The target was a DUF4351 domain-containing protein from Cyanobacteriota.

Target sequence: MASIMHWMEEGREKGKHEQAVAMILHQLPWKIGAVKPYLQEEIEALSLSALEDLSIALLKFSDSNDLELWLERTARKIPLSVS

Starting binder, the first template: SVEEVTEEMARVYQEVLKEVEKKGLDKSVVGAANAVLLRFLNNPLSLESREVFTSKLAAFKEGIRSGALSTSEEARERGLEIAKEVKAIAKAEQ

Computed backbone of the complex, before any changes:
């Protein structure tokens, strides 16, 4: 049972970042199937703001390549361009 | 209190899930509601703003229930609009 009460309880005990990661990892299989471990690690390294952006972007993914490209653009960008 | 409003938000969210299932709408509508909830929980908002967004989510649920939001696209786009508003208001309040 993936209820909101479960996610809210996680936020109190594990922190907002862990809650956001859990929500994203719950939703991704709806769009791209099983998430490979190295992609999961990259998602776990994202900032809260990036996880929020991903929560919207994932709704248009068709396969894991879309996630890889999104992560490459977002998590691996040269910092000079985004501060 | 912030806790009471957050509990009400959680109840409304569950009602959205039930209406989406009842109407046979796409999981992307649930994803839009999730985007609202994620931003609501993770951003600093005044109590007044939390009450406003709880009411907006309730109106979203009613839109799905009544048929005012009759397609998955309409419901998804409305939910995403609310999610973006939460972030914008949180930034304005900083």
């Amino acid at each position: 049972m993936a209820s909101i009460m479960h996610w809210m309880e996680e936020g109190r005990e594990k922190g907002k970042h862990e809650q956001a990661v859990a929500m994203i990892l719950h939703q991704l299989p709806w769009k791209i199937g099983a998430v490979k471990p190295y992609l999961q690690e990259e998602i776990e390294a994202l900032s809260l703001s990036a996880l929020e952006d991903l929560s919207i972007a994932l709704l248009k993914f068709s396969d894991s390549n879309d996630l890889e490209l999104w992560l490459e653009r977002t998590a691996r960008k040269i910092p000079l361009s985004v501060s | 209190s912030v806790e009471e409003v957050t509990e009400e938000m959680a109840r409304v969210y569950q009602e959205v899930l039930k209406e989406v299932e009842k109407k046979g709408l796409d999981k992307s509508v649930v994803g839009a509601a999730n985007a609202v909830l994620l931003r609501f929980l993770n951003n600093p908002l005044s109590l007044e703003s939390r009450e406003v967004f709880t009411s907006k989510l309730a109106a979203f649920k009613e839109g799905i229930r009544s048929g005012a939001l009759s397609t998955s696209e309409e419901a998804r786009e409305r939910g995403l609009e609310i999610a973006k508003e939460v972030k914008a208001i949180a930034k304005a309040e900083q």

All the structures and binding effects described here came from a prediction model, and none was measured in a laboratory.

## Mutant 1: K87V

The binder with K87V was expected to bind the target far less avidly than the template. K87, on binder helix 4, had formed a salt bridge with target E52, and with valine there the binder could not be placed reliably. A short, uncharged side chain cannot pair with a carboxylate, which probably accounted for the loss.

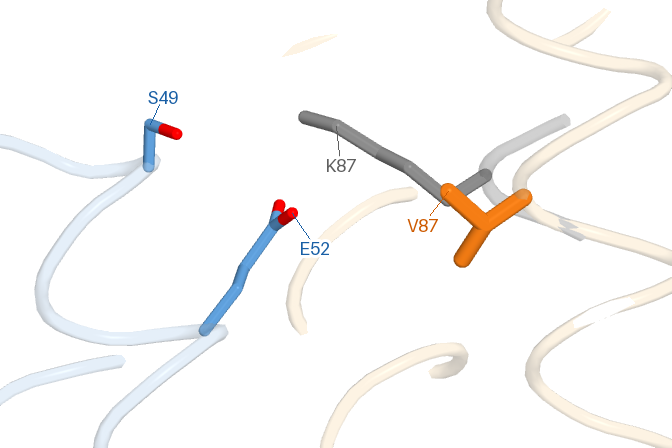
K87V laid onto the template's pose near target S49 and E52, with the old side chain gray, the new one orange and target residues blue. Dashes in these pictures mark polar contacts in a single prediction; the discussion ignores those that don't recur across predictions.

## Mutant 2: L38Y

With L38Y in place, predicted binding was much weaker than for the template. L38, on binder helix 2, had nestled against target A20, M23 and E52, whereas the mutant had no dependable binding mode. Tyrosine's ring and hydroxyl may have been too much for a space that suited leucine.

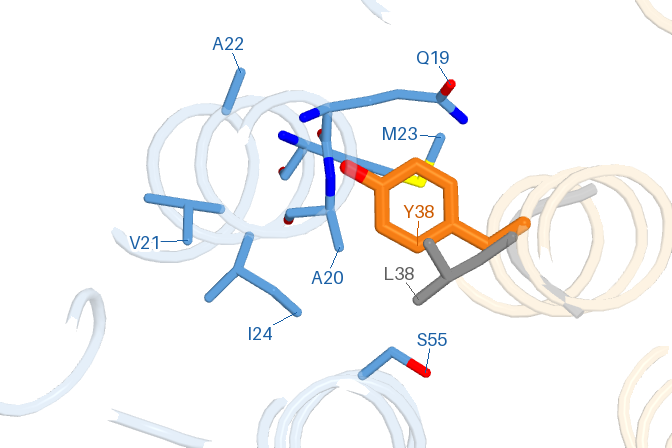
L38Y superimposed on the template's pose, with target A20, M23 and S55 among the residues shown.

## Mutant 3: L41T

For L41T, the predicted call was far worse. Binder L41, on helix 2, had only grazed target M8, K16 and Q19, yet the mutant gave no convincing complex. Such light contacts did not explain the drop, although threonine's poorer fit to helices may have contributed.

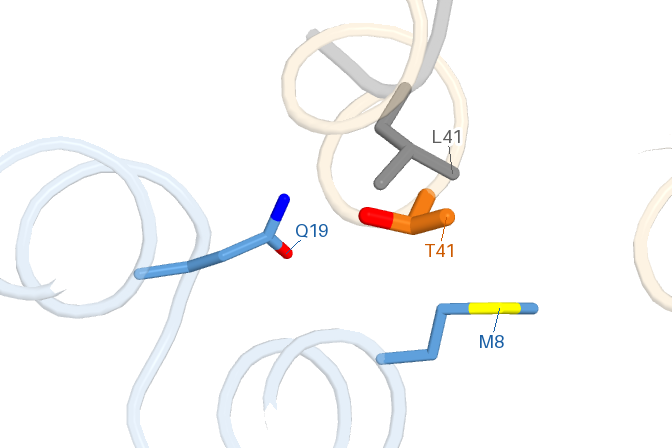
L41T laid onto the template's pose beside target M8 and Q19.

## Mutant 4: L38F

The L38F binder was predicted to hold the target far less tightly than the template. Leucine's fit against target A20, M23 and E52 gave way to an uncertain placement. Since phenylalanine fared as badly as tyrosine, the rigid ring seemed a likelier problem than the hydroxyl.

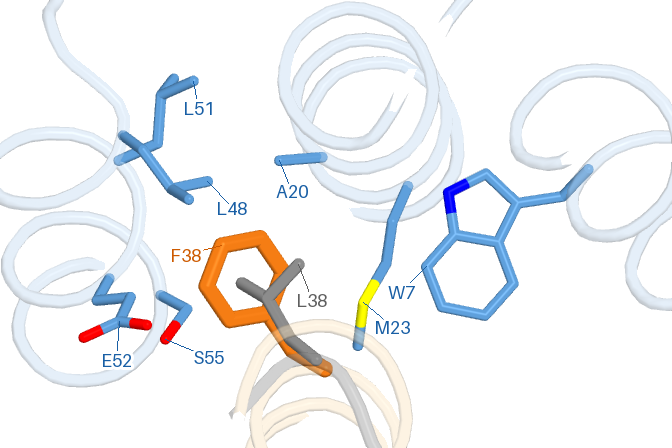
L38F among target W7, A20, M23, L48, L51, E52 and S55.

## Mutant 5: L38K

With L38K, modelled binding fell far below the template's. Lysine might in principle have paired with target E52, but no reliable complex emerged. It probably brought a charge into the greasy space by target A20 and M23, suggesting that leucine's nonpolar character mattered along with its shape.

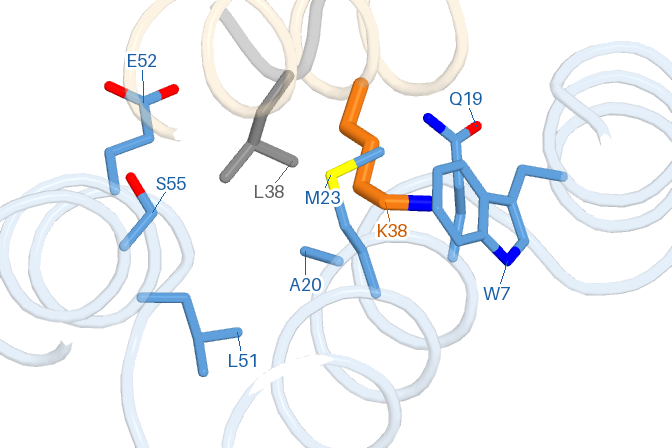
L38K overlaid on the template's pose, near target W7, A20, M23 and E52.

## Mutant 6: S28H

The computed verdict on S28H was much worse. S28, on binder helix 2, had just brushed target L59, and histidine left the binder's position unresolved. The ring may have needed more room than serine, though that faint contact offered little evidence. The starting design remained the template.

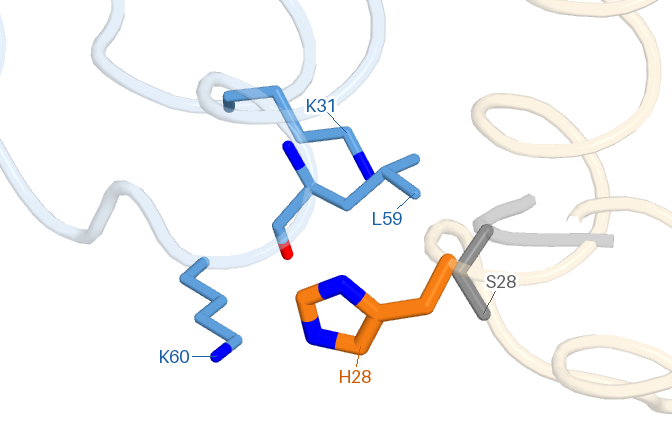
S28H with target K31, L59 and K60.

## Mutant 7: R39I

The binder with R39I was expected to bind far more avidly than the template. R39, on binder helix 2, had hydrogen-bonded to target S55 and the backbone of E52 while lying against E52 and I56. Isoleucine kept only the packing on E52.

Elsewhere, binder A35 settled onto target S55 and binder L80 reached target K60, while binder V30 left target W30 and binder R76 came near the like-charged target K31. A compact hydrophobic side chain may have let the helices seat more snugly, outweighing hydrogen bonds that had to compete with water. This mutant became the template.

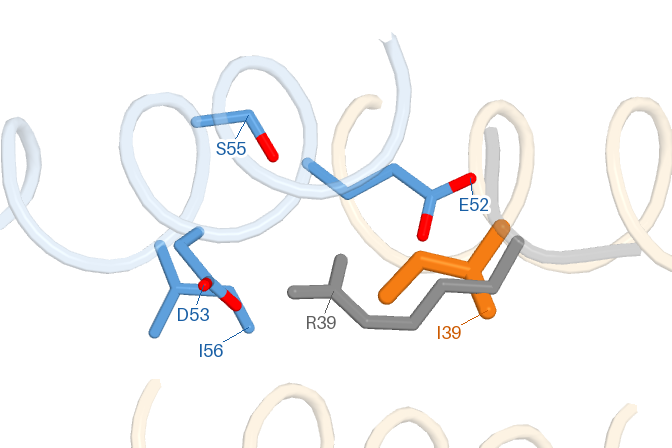
R39I beside target E52, D53, S55 and I56.

## Mutant 8: E77K

With E77K in place, predicted binding was weaker than for the new template. E77, on binder helix 4, had made a salt bridge with target K60, whereas lysine found no lasting partner. Binder A10 and L37 gained contact with target M8, but that apparently did not repay the loss of a complementary charge.

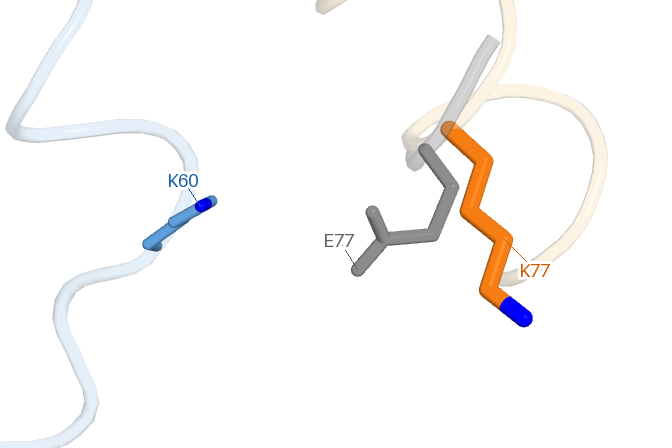
E77K and target K60.

## Mutant 9: F53M

For F53M, the predicted call was no real difference. Neither side chain at this position on binder helix 3 made steady contact with the target, so exchanging one hydrophobic residue for another plausibly left the interface alone. The template kept F53.

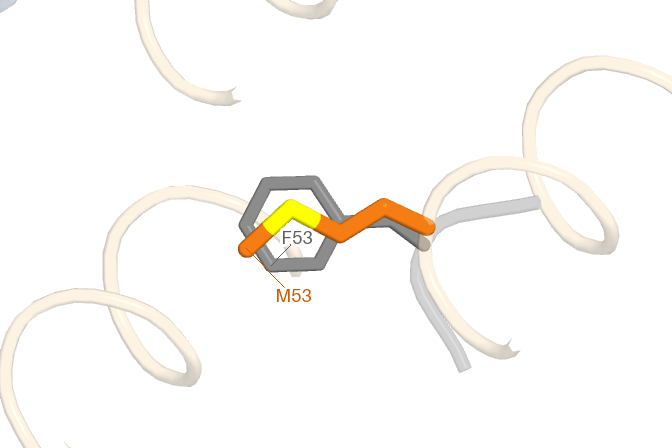
F53M, with no target residue close enough to be drawn.

## Mutant 10: R76L

The R76L binder was predicted to bind more tightly than the template. R76, on binder helix 4, had held its positive charge close to target K31. Leucine only skimmed target K31 and L59, and binder L38 gained packing against target W7. Relief of repulsion seemed a likelier explanation than leucine's own modest contacts. R76L joined R39I in the template.

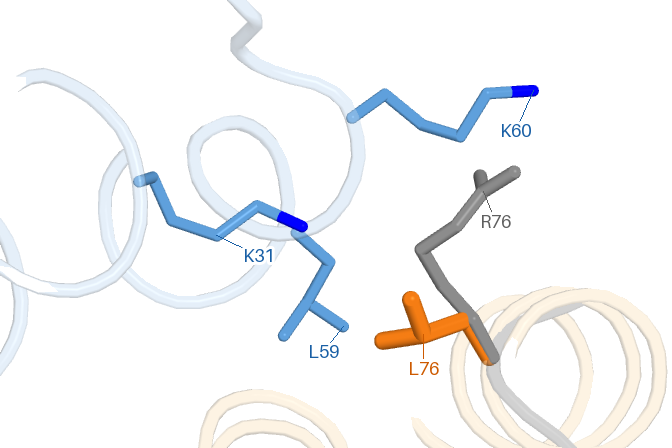
R76L near target K31, L59 and K60.

## Mutant 11: A32Y

With A32Y, computed binding was far weaker than for the template. On binder helix 2, tyrosine made only the same glancing contact with target L59 as alanine had. Nearby, binder L38 traded target W7 and M23 for I24 and L51, binder N34 lost target M23, and the backbone of binder G31 gained a hydrogen bond to target Q27. The extra bulk seemed to have nudged the helix out of its seat.

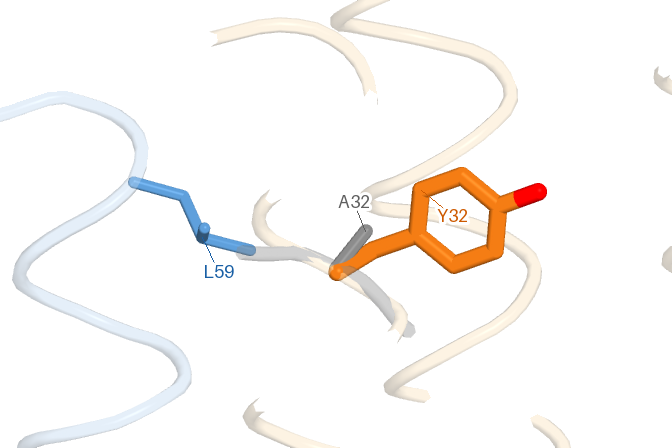
A32Y next to target L59.

## Mutant 12: N34Q

The modelled verdict on N34Q was about the same. N34, on binder helix 2, had packed against target M23 and Q27 and hydrogen-bonded to Q27. Glutamine retained just the hydrogen bond, and binder L37, L38 and L41 lost their packing on target W7. Keeping an amide opposite target Q27 may have sufficed. The change was not carried forward.

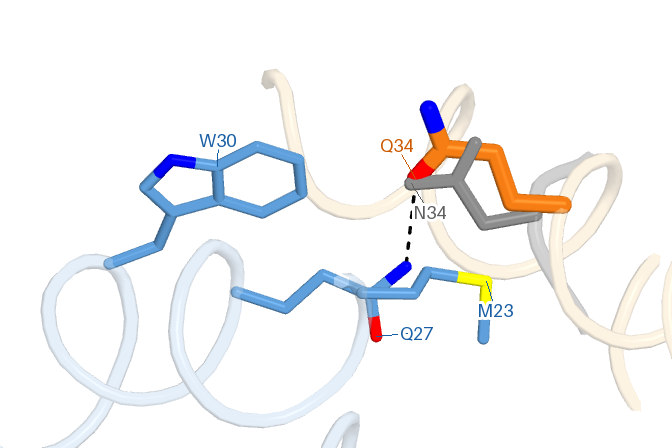
N34Q with target M23, Q27 and W30.

## Mutant 13: K87W

The binder with K87W was expected to bind far less avidly than the template. By now, binder K87 formed salt bridges with target E52 and D53, hydrogen-bonded to the side chain and backbone of target S49, and lay against E52 and I56. Tryptophan merely rested on target D53 and I56. Together with K87V, this suggested that hydrophobic surface, small or large, could not replace the positive charge.

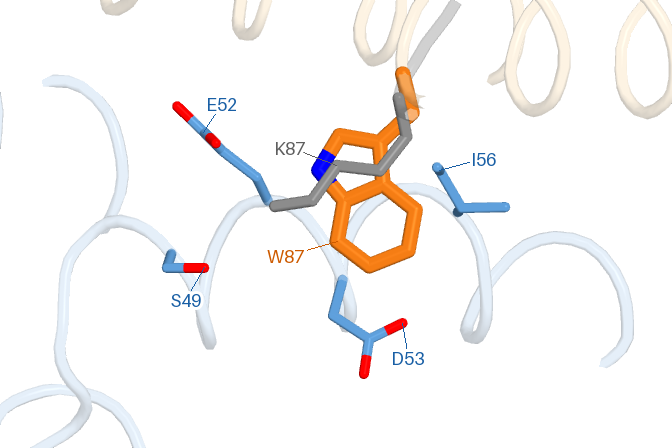
K87W beside target S49, E52, D53 and I56.

## Mutant 14: S28R

With S28R in place, predicted binding was much weaker. In this template binder S28 sat against target K31, and arginine kept that contact while bringing like charges together. Repulsion probably contributed, but histidine, which is mostly neutral, had also fared badly in the starting design, so size may have mattered too.

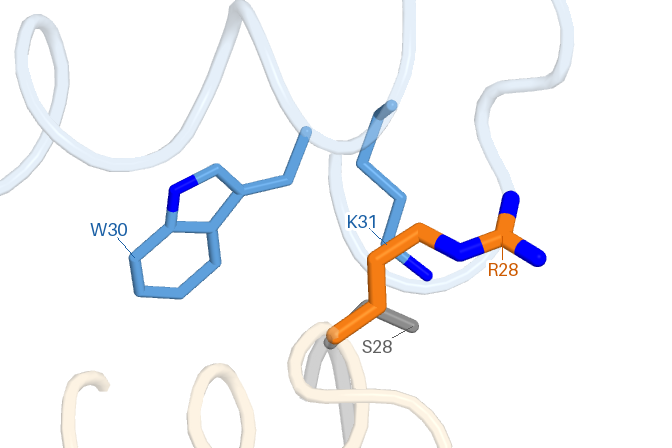
S28R with target W30 and K31.

## Mutant 15: A83Q

For A83Q, the computed call was far worse. A83, on binder helix 4, had pressed its methyl group against target I56, and the mutant lacked a trustworthy bound arrangement. Where an alanine reaches the partner there is usually little spare room, so the longer, polar glutamine probably did not fit.

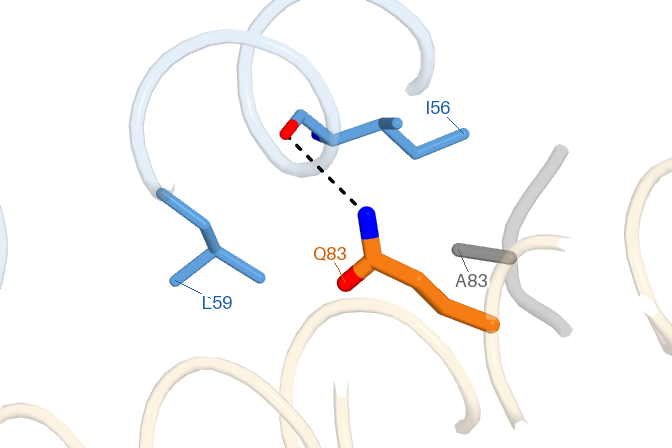
A83Q near target I56 and L59.

## Mutant 16: I39Y

The I39Y binder was predicted to bind less tightly than the template. Tyrosine kept isoleucine's contact with target E52, added target I56, and hydrogen-bonded to D53 and the backbones of E52 and D53. Binder V30 regained target W30, but binder L80 lost target L59 and K60, and binder N34 stopped packing on target Q27. As with arginine, a large side chain here seemed to win local hydrogen bonds at the expense of the wider fit.

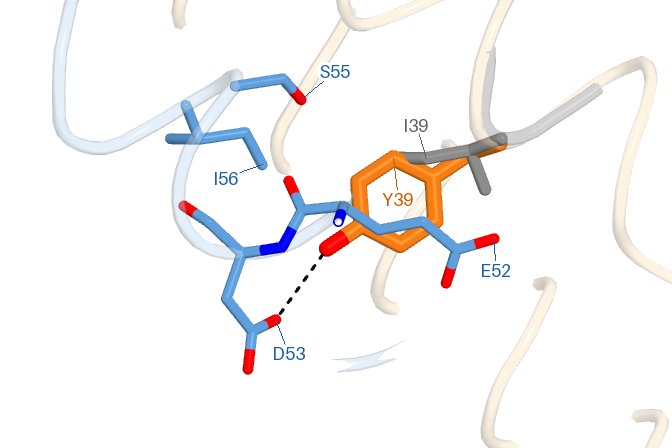
I39Y alongside target E52, D53, S55 and I56.

## Mutant 17: R11E

With R11E, modelled binding was about the same as for the template. Neither residue on binder helix 1 engaged the target steadily, which was probably why the charge reversal was tolerated. Binder L38 lost its contact with target W7 at no evident cost. The template kept R11.

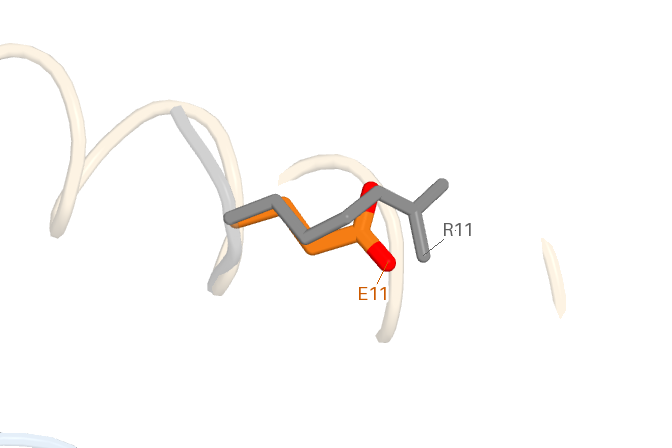
R11E, with no target residue near enough to appear.

## Mutant 18: N34T

The predicted verdict on N34T was worse. Threonine preserved the packing on target M23 and Q27 and the hydrogen bond to Q27. Binder A32 gained target L59 and binder L37 gained target M23, while binder L38 and L41 lost target W7. N34Q had shed those W7 contacts without penalty, so the contacts did not explain this result. Threonine's branching close to the backbone may have suited this helical site less well than either amide.

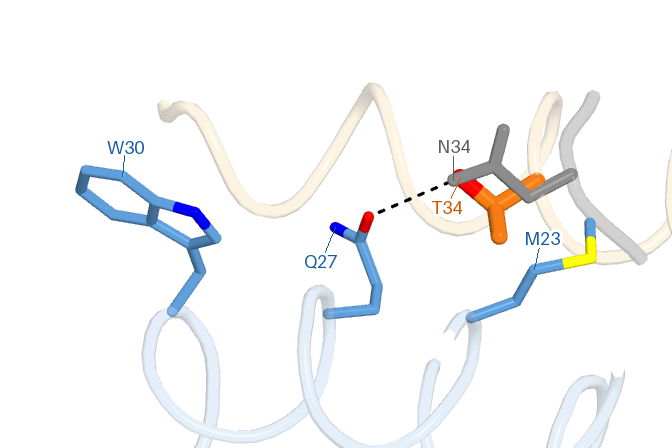
N34T facing target M23, Q27 and W30.

## Mutant 19: G31N

The binder with G31N was expected to bind less avidly than the template. G31, on binder helix 2, had lain just within reach of target Q27, W30 and L59. Asparagine packed against target Q27, W30 and L58, but binder L37 lost target I4. Adding a side chain may have propped the helix away from the target, and the template kept glycine.

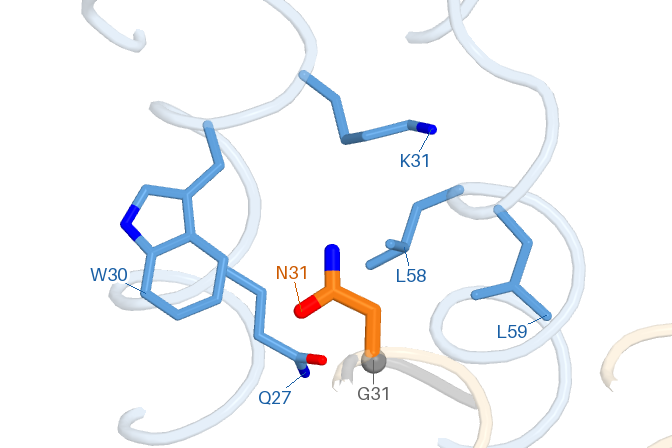
G31N among target Q27, W30, K31, L58 and L59.

## The final design and what the target favored

The best design overall carried R39I and R76L, and was predicted to bind far better than the start.

Final sequence: SVEEVTEEMARVYQEVLKEVEKKGLDKSVVGAANAVLLIFLNNPLSLESREVFTSKLAAFKEGIRSGALSTSEEALERGLEIAKEVKAIAKAEQ

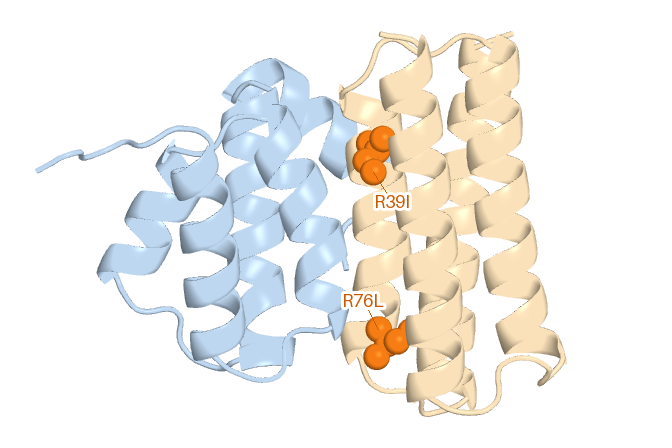
The whole final complex, with the target pale blue, the binder pale orange and the side chains from R39I and R76L as orange spheres.

The predictions favored an interface carried by binder helices 2 and 4. On helix 2, they preferred leucine at 38, against target W7, A20, M23 and E52, over an aromatic ring or lysine, and leucine at 41, by target W7, over threonine. Binder position 34 did best with an amide bonding to target Q27, and position 39 with compact isoleucine against target E52.

On helix 4, the predictions favored matching the target's charges: binder K87 by target E52 and D53, binder E77 opposite target K60, and an uncharged residue at binder position 76 near target K31. Between them, binder L80 and A83 supplied nonpolar packing on target I56.

The changes to avoid, by these predictions, were added bulk at binder S28, G31, A32 and A83, positive charge near target K31 or K60, and loss of the lysine at binder position 87. Extra contacts from a larger side chain tended not to help when packing elsewhere was lost.